Engineer: The target is an RloB domain-containing protein from Pleomorphochaeta sp., possibly just one domain of it, and the binder is a 65-residue minibinder.

Target sequence: MKTRKRKNQAPRKTMLIVGANEKEALFFSQVRKDARYSNLSVEWAGGESNLEKLISIASRKRSSGKFNEVWLVFSFVDLGVDVETVKELIPIATKKKVNLCWSNPGINLWYLFHFRGANGLITDSDSIDNAIKKEIPDYKNTAKYLRTEGLDFYQRICVKDNDANRNARAYNEAVENVLGLPAINYIELHLAIIENCGAANFTQNQRTIGM

Starting binder: VEGLERFAYREAAAAVRRGDKQALNQLAMSMDELGEDSDGERQLRLFALVYRLLDIIDEFNARNR

Here is the predicted structure of the unmutated complex.
């Protein structure tokens, strides 16, 4: 079915995702490509591990690239941050017009929620990876995997994005009072992508990719 | 659509040579809008072109961190 776009000449809004870890950037590059989000850009921050410096990097990339908004994606375990540090930096990120998108312990929690929820607090990143491997046996939580065997990783899980949102919400509700923040706010980034880029047509996109 | 494909690759190559991220991003968006306003084989080819431009952008960003 033909999809009509806006008829006026106004530029579409543009979004930038900056991944603190390369595997986070690679995952969202797959999201961008598989969904054909042409007004979404994805960059890696280049190896910086200090969250306040990462916020400044994301802010500069937004300004120099003239993006309407930027999201910094990071994981607690990769940066070695705690809830108190993240809480302190939220106002600083807001002042610099950087949206924070975190996962505690890491991005593999988001992957897990595509397949199942969690009944209690999860702090062991290896147990998350082991649970994912039951569904995706070749899976590894590395940038190398996403560049090689896992080039189609998002394609394999994208139909479960709504399940992941539901499981993430339920988990946050169960643990937020104990942790002091939501464990993962990828739902907010997902909603921002849909608002700026539109919903994906994965059936049409897979036909186009095969050309 | 052959003319548009040739134009897009020429402009992408020029933007890469001068380091112009905005031009690359705008080119991909422009081709995507043309594809959205098209149908049939023209739409499929324009969306395929968008995918190739997104690959170019990914390679450019990887080299220019």
């Amino acid at each position: 079915m033909k999809t009509r776009k806006r008829k006026n000449q106004a530029p579409r809004k543009t979004m930038l995702i900056v991944g603190a870890n390369e595997k986070e950037a690679l995952f969202f590059s797959q999201v961008r490509k598989d969904a054909r989000y042409s007004n979404l850009s994805v960059e890696w921050a280049g190896g910086e591990s200090n969250l306040e410096k990462l916020i400044s990097i994301a802010s500069r990339k937004r300004s120099s690239g003239k993006f309407n908004e930027v999201w910094l994606v990071f994981s607690f375990v990769d940066l070695g941050v705690d809830v108190e540090t993240v809480k302190e930096l939220i106002p600083i990120a807001t002042k610099k017009k950087v949206n924070l998108c975190w996962s505690n312990p890491g991005i593999n929690l988001w992957y897990l929620f595509h397949f199942r929820g969690a009944n209690g607090l999860i702090t062991d990143s290896d147990s998350i990876d082991n649970a994912i491997k039951k569904e995706i046996p070749d899976y590894k939580n590395t940038a190398k995997y996403l560049r090689t065997e896992g080039l189609d990783f998002y394609q394999r899980i994208c139909v479960k994005d709504n399940d992941a949102n539901r499981n993430a919400r339920a988990y946050n509700e169960a643990v937020e009072n104990v942790l002091g923040l939501p464990a993962i706010n990828y739902i907010e980034l997902h909603l921002a992508i849909i608002e700026n880029c539109g919903a994906a047509n994965f059936t049409q996109n897979q036909r186009t990719i095969g050309m | 659509v052959e003319g548009l494909e040739r134009f897009a690759y020429r402009e992408a190559a020029a933007a890469v040579r001068r380091g112009d991220k905005q031009a690359l991003n705008q080119l991909a968006m422009s081709m995507d809008e043309l594809g959205e306003d098209s149908d049939g084989e023209r739409q499929l080819r324009l969306f395929a072109l968008v995918y190739r431009l997104l690959d170019i952008i990914d390679e450019f960003n990887a080299r220019n961190r």

What is the site like?

Analyst: It spans helices, strands and loops, and is rich in positive side chains, including the target's Arg12, Arg32, Lys33 and Arg36. The binder meets it with its second and third helices. All the structures and binding effects here are predicted by computation, and none is a laboratory measurement.

Engineer: The starting binder is our parent sequence until a design outranks it. What does swapping its Arg45 to Met do?

Analyst: That design ranks lower. Arg45, in the third helix, only grazes the target's Met211, yet with methionine the model cannot place the binder reliably. So faint a contact doesn't explain the loss.

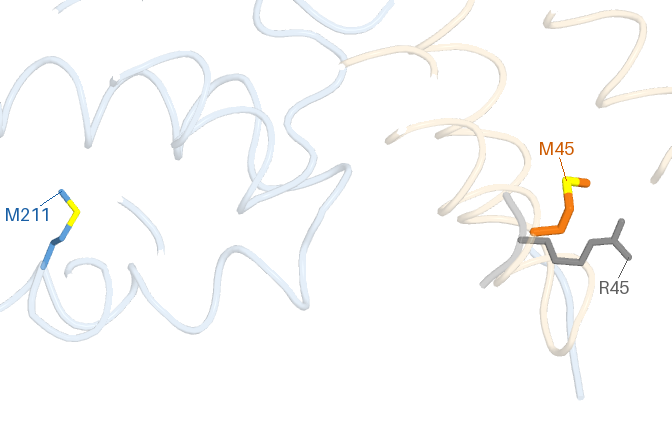
Arg45 to Met near the target's Met211, with the old side chain gray, the new one orange and target residues blue. Dashes in these pictures mark polar contacts in a single prediction; only those that persist from model to model count as bonds in the text.

Engineer: What about the binder's Tyr51 to Asp?

Analyst: Predicted binding is reduced. This third-helix tyrosine lies against the target's Lys33, Arg36, Asn205, Thr208 and Ile209, and hydrogen-bonds to Asn205. Aspartate leaves the binding arrangement uncertain. Despite the positive neighbours, the spot probably needs a nonpolar surface.

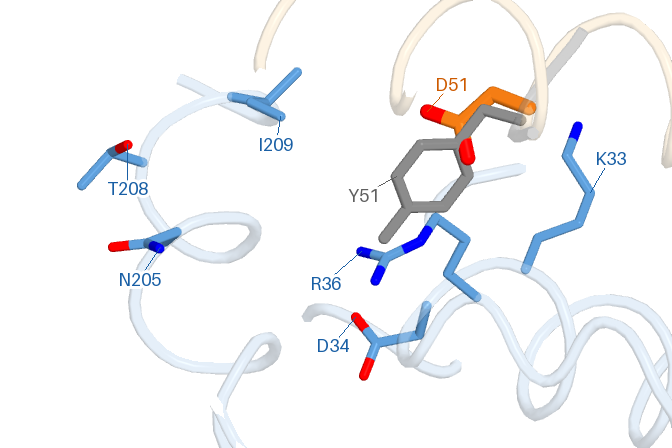
Tyr51 to Asp, with the target's Lys33, Arg36, Asn205 and Ile209.

Engineer: And Glu33 to Gln together with Tyr51 to Val?

Analyst: Predicted binding is essentially unchanged. In the second helix, Gln33 loses the glutamate's contact with the target's Arg12. Val51 still touches the target's Lys33, Arg36 and Ile209, though the hydrogen bonds to Asn205 and, from the binder's Gln43, to Gln204 disappear. A smaller nonpolar residue seems adequate in this pairing.

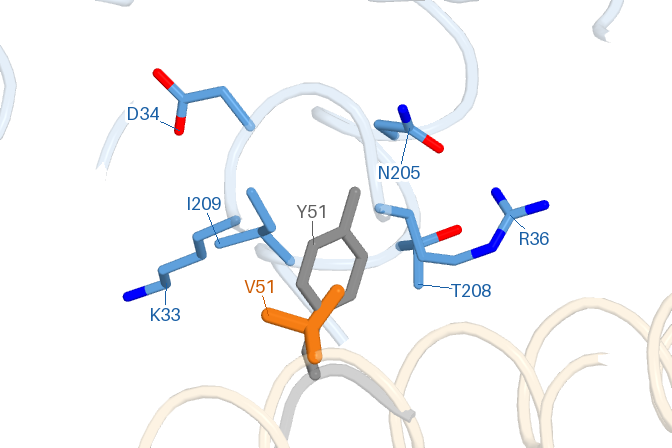
Tyr51 to Val, with the target's Lys33, Arg36 and Ile209.

Engineer: How does the binder's Met29 to Gln fare?

Analyst: It is predicted to bind worse. Met29, in the second helix, rests on the target's Arg12, Thr14, Ser38 and Asn39, while glutamine keeps only Asn39. The binder's Glu33 also leaves Arg12, and its Arg65 loses a salt bridge to the target's Glu22. A polar amide may cover this patch less well than methionine.

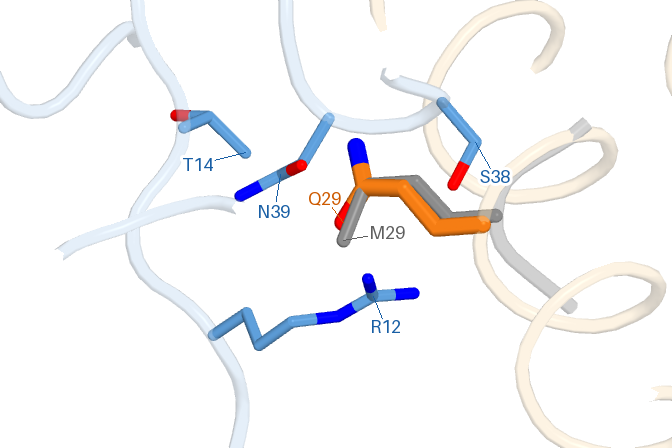
Met29 to Gln, with the target's Arg12, Thr14, Ser38 and Asn39.

Engineer: Suppose we combine Met29 to Phe with Phe47 to Gln?

Analyst: That ranks far lower, with no dependable docked structure. It puts a rigid ring in place of flexible Met29 and removes the third-helix ring that sits against the target's Arg36, Gln204 and Thr208. Either swap could be responsible.

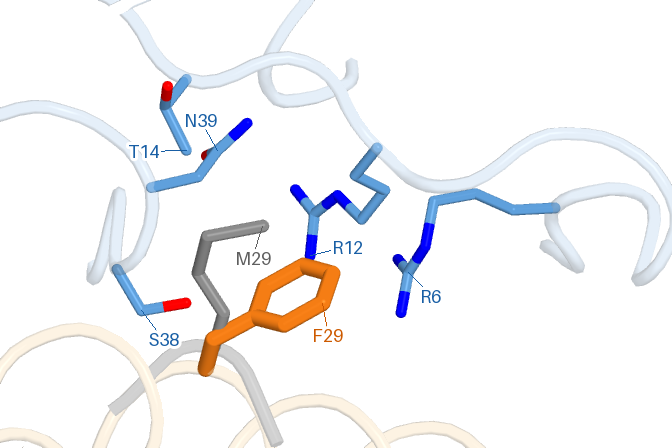
Met29 to Phe, with the target's Arg6, Arg12, Ser38 and Asn39.

Engineer: What about Met29 to Arg alone?

Analyst: By the model, it is much less likely to bind, and no clear placement emerges. Arginine would bring positive charge to where methionine touches the target's Arg12, so repulsion is a plausible cause.

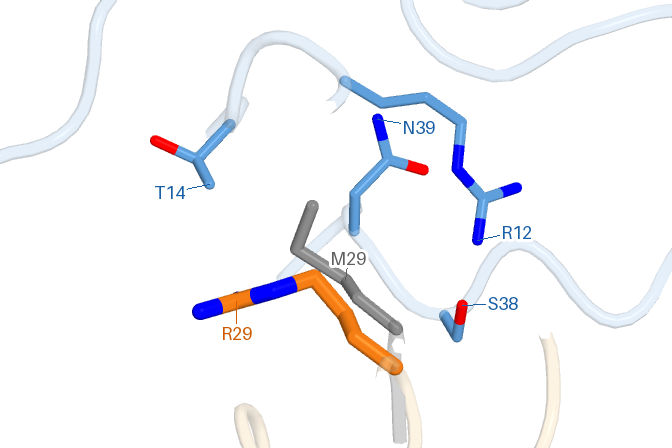
Met29 to Arg, with the target's Arg12, Ser38 and Asn39.

Engineer: And Tyr51 to Phe with Leu54 to Glu?

Analyst: Predicted binding is sharply reduced, and the binder's position becomes uncertain. Phe51 lacks the hydroxyl for bonding to the target's Asn205. Glu54 replaces a third-helix leucine that leans on the target's Arg32 and shares a backbone hydrogen bond with it. This design can't separate their effects.

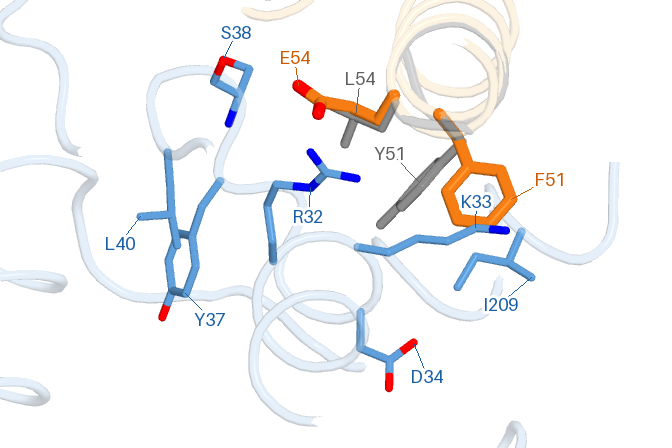
Tyr51 to Phe and Leu54 to Glu, overlaid on the parent's pose, with the target's Arg32, Lys33 and Ile209.

Engineer: What does Leu54 to Asp do by itself?

Analyst: It ranks far lower, again without a trustworthy complex. An acid beside the target's Arg32 may look attractive, but arginine also has a hydrocarbon stem. Leucine probably covers that stem, where a short charged group would be costly to bury.

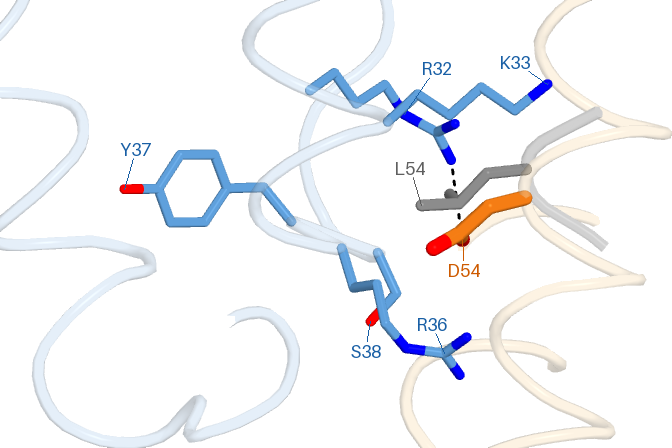
Leu54 to Asp, with the target's Arg32, Lys33 and Arg36.

Engineer: How about the binder's Asp32 to Leu?

Analyst: The design is predicted to bind much worse. From the second helix, Asp32 forms salt bridges with the target's Arg12 and Arg36 and hydrogen-bonds to Ser38. Leucine's side chain can do neither, and the model finds no convincing fit. Here the charge itself appears to matter.

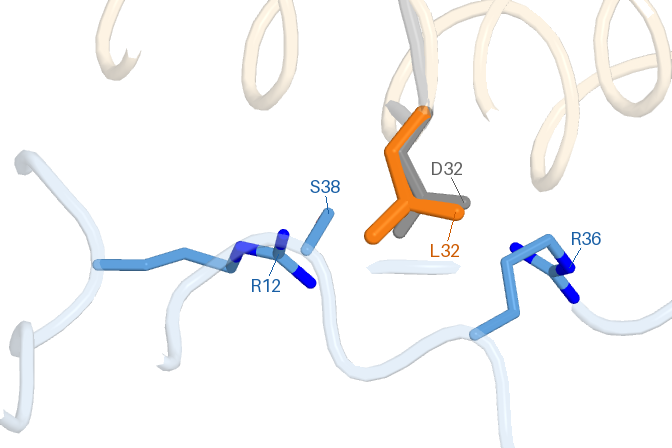
Asp32 to Leu, overlaid on the parent's pose, with the target's Arg12, Arg36 and Ser38.

Engineer: And Phe47 to Arg?

Analyst: By the model, binding is less likely. Arg47 still touches the target's Arg36, but sets like charges together and gives up the ring's contacts with Gln204 and Thr208. The binder's Leu54 gains contact with Arg36, while its Gln43 loses the bond to Gln204. Repulsion and lost packing probably both contribute.

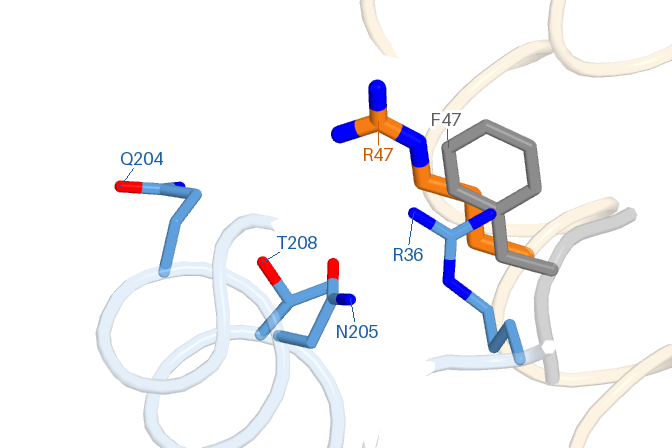
Phe47 to Arg, with the target's Arg36, Gln204 and Thr208.

Engineer: What happens with Tyr51 to Trp?

Analyst: It ranks about level, so the parent sequence stays. Tryptophan hydrogen-bonds to the backbone of the target's Lys33 and lies on Arg36, but leaves Asn205, Thr208 and Ile209. The binder shifts: its Leu54 reaches Lys33, while its Glu33, Gln43 and Leu44 lose contacts. Gains and losses seem to cancel.

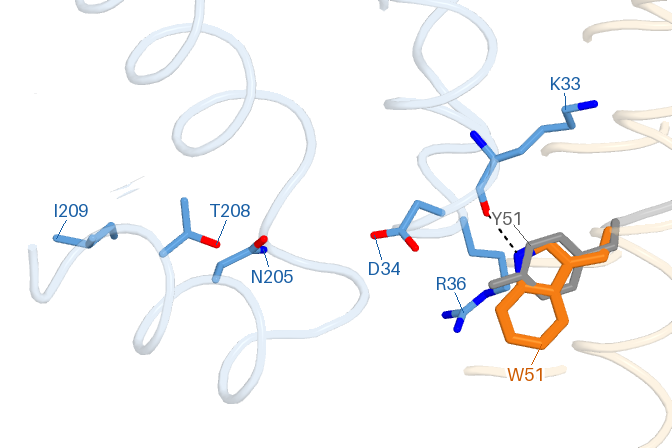
Tyr51 to Trp, with the target's Lys33, Arg36 and Asn205.

Engineer: And Tyr51 to Glu?

Analyst: Predicted binding is reduced, with no well-defined complex to replace the tyrosine's contacts. Glutamate reaches further than aspartate yet also loses ground, which suggests that this position dislikes an acid of either length.

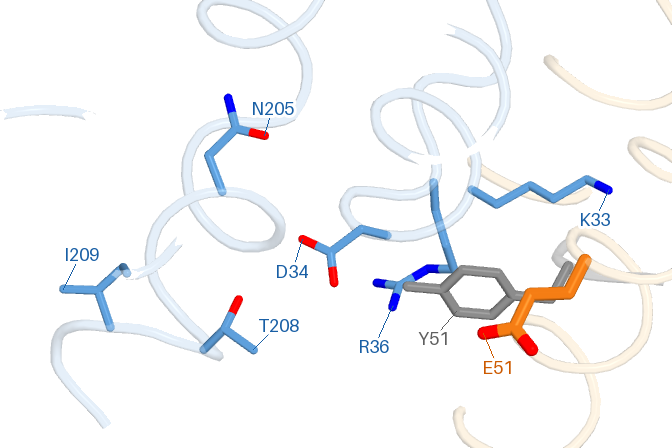
Tyr51 to Glu, with the target's Lys33, Arg36 and Ile209.

Engineer: What about Met29 to Asn with Phe47 to Lys?

Analyst: That pair ranks far lower, and the model cannot settle on a placement. Asn29 is short and polar where methionine spans the target's Arg12 and Asn39, and Lys47 puts positive charge near Arg36. Both echo earlier losses, though their shares are unknown.

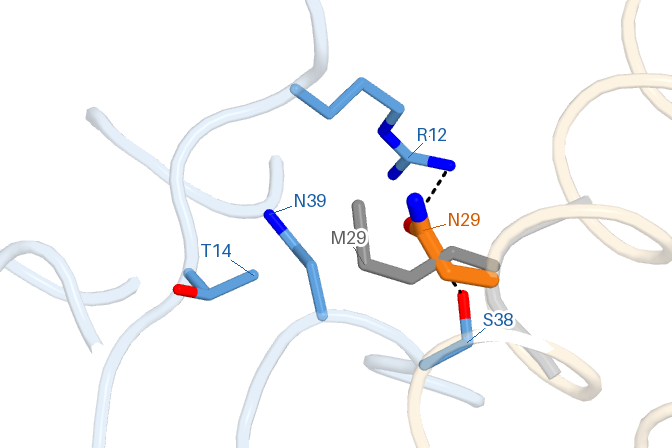
Met29 to Asn, with the target's Arg12, Thr14, Ser38 and Asn39.

Engineer: And Met29 to Ile with Leu54 to Phe?

Analyst: Predicted binding is greatly improved, and this becomes the parent sequence. Ile29 keeps the target's Arg12, Ser38 and Asn39 but not Thr14. Phe54 spreads across Arg32, Lys33, Arg36 and Ser38, where leucine meets only Arg32. As the binder shifts, its Arg65 trades the Glu22 salt bridge for contact with Gly46, and its Glu33 and Leu44 lose contacts. An aromatic face suits such basic side chains, but neither swap can be credited alone.

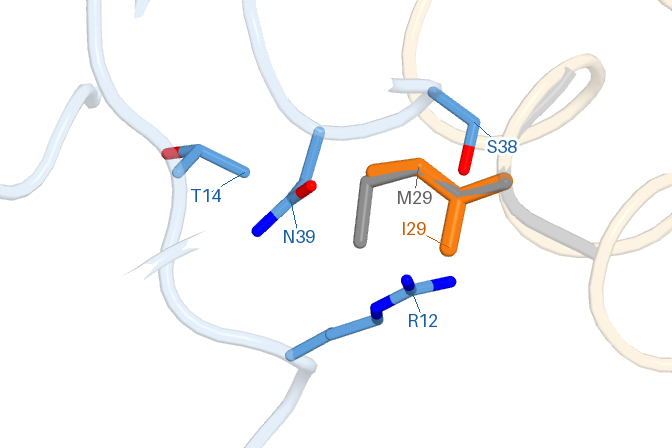
Met29 to Ile, with the target's Arg12, Thr14, Ser38 and Asn39.

Engineer: On that parent, what does the binder's Phe7 to Trp do?

Analyst: It ranks higher and is carried forward. Position 7 is in the first helix, and neither ring makes lasting contact with the target, so the interface doesn't explain the gain.

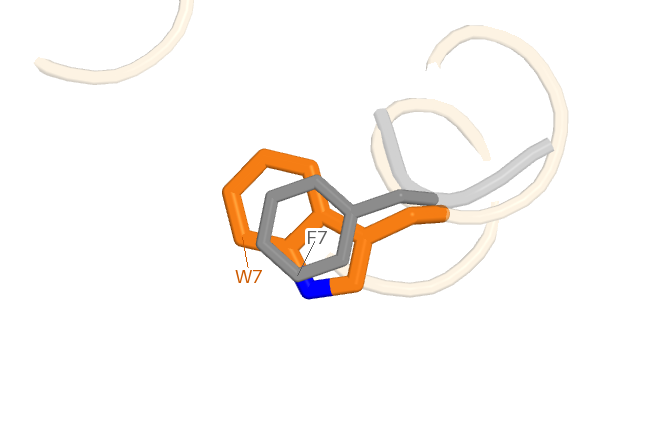
Phe7 to Trp, with no target residue near enough to draw.

Engineer: How about Glu36 to Met with Tyr51 to Trp?

Analyst: That design is predicted to bind worse. The second-helix Glu36 has a salt bridge to the target's Arg36, whereas methionine only brushes Arg12 and Arg36. Trp51 keeps the backbone bond to Lys33 that tyrosine now makes, but loses Thr208 and Ile209. The binder moves, gaining salt bridges from its Glu33 to Arg6 and its Asp55 to Lys33, and losing Gln43's bond. Since tryptophan was neutral earlier, the missing acid is a suspect, though that was a different parent.

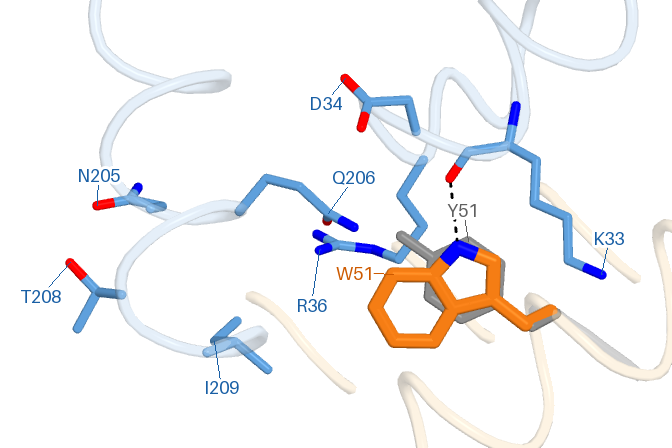
Tyr51 to Trp, with the target's Lys33, Arg36, Thr208 and Ile209.

Engineer: And the binder's Gln22 to Phe?

Analyst: By the model, it is more likely to bind, so the parent sequence takes this swap too. At this second-helix position, both residues rest against the target's Lys66. The ring may suit lysine's hydrocarbon stem and charged tip better than an amide does.

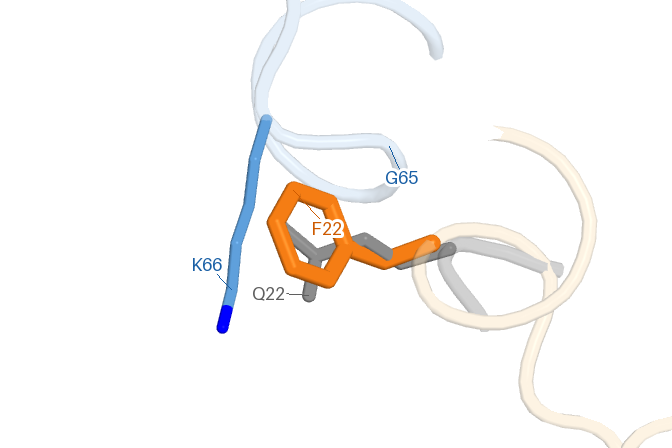
Gln22 to Phe, with the target's Gly65 and Lys66.

Engineer: What about Ile29 to Phe?

Analyst: It ranks far lower. In this parent, Ile29 touches the target's Ser38 and Asn39, and phenylalanine adds Arg12 and Thr14. The binder's Phe47, Arg52 and Asp55 gain contacts too, while its Arg65 loses Gly46 and the bond to Trp44's backbone. The ring may be too bulky, but the contacts don't clearly explain so large a drop.

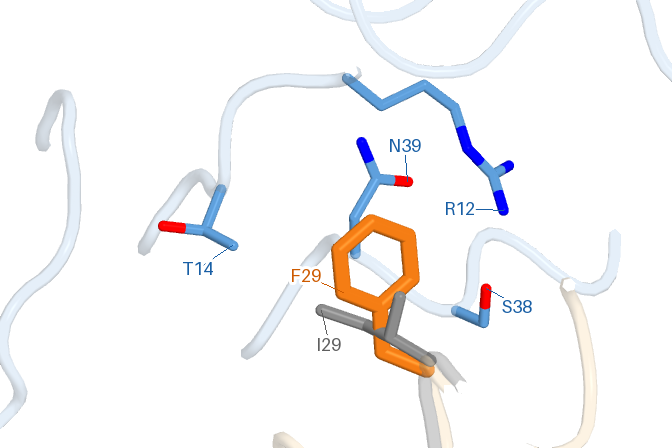
Ile29 to Phe, with the target's Arg12, Thr14, Ser38 and Asn39.

Engineer: Which design comes out best overall?

Analyst: The one carrying Phe7 to Trp, Gln22 to Phe, Met29 to Ile and Leu54 to Phe. It ranks far higher than the start, and its interface is predicted with confidence.

Final binder: VEGLERWAYREAAAAVRRGDKFALNQLAISMDELGEDSDGERQLRLFALVYRLFDIIDEFNARNR

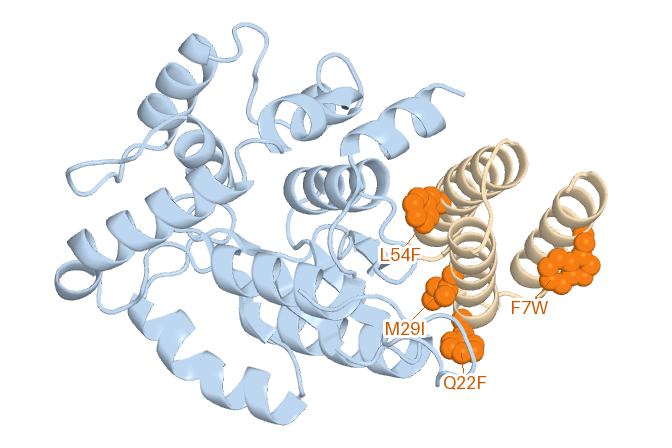
The final complex, with the target pale blue, the binder pale orange and the changed side chains as orange spheres.

Engineer: So what does this target want from a binder?

Analyst: The predictions favor acids at the charged tips of its arginines and nonpolar surfaces along the stems of its basic residues. The binder's Asp32 pairs with the target's Arg4, Arg12 and Arg36, and is worth keeping. So, less certainly, is Glu36. Salt bridges from the binder's Lys21 to Glu43 and its Asp58 to Arg32 persist but are untested.

On the third helix, Phe47, Tyr51 and Phe54 cover the target's Arg32, Lys33 and Arg36 region, with position 51 also tolerating tryptophan or valine in some designs. Binder position 29 favors a medium-sized, nonaromatic hydrophobic residue such as isoleucine or methionine, and position 22 favors phenylalanine against Lys66. Trp7 and Arg45 are preferred for reasons the contacts don't reveal.

The predictions argue against acids at binder positions 51 and 54, positive charge at 29 and 47, and amides or phenylalanine at 29, even where the ring touches more of the target.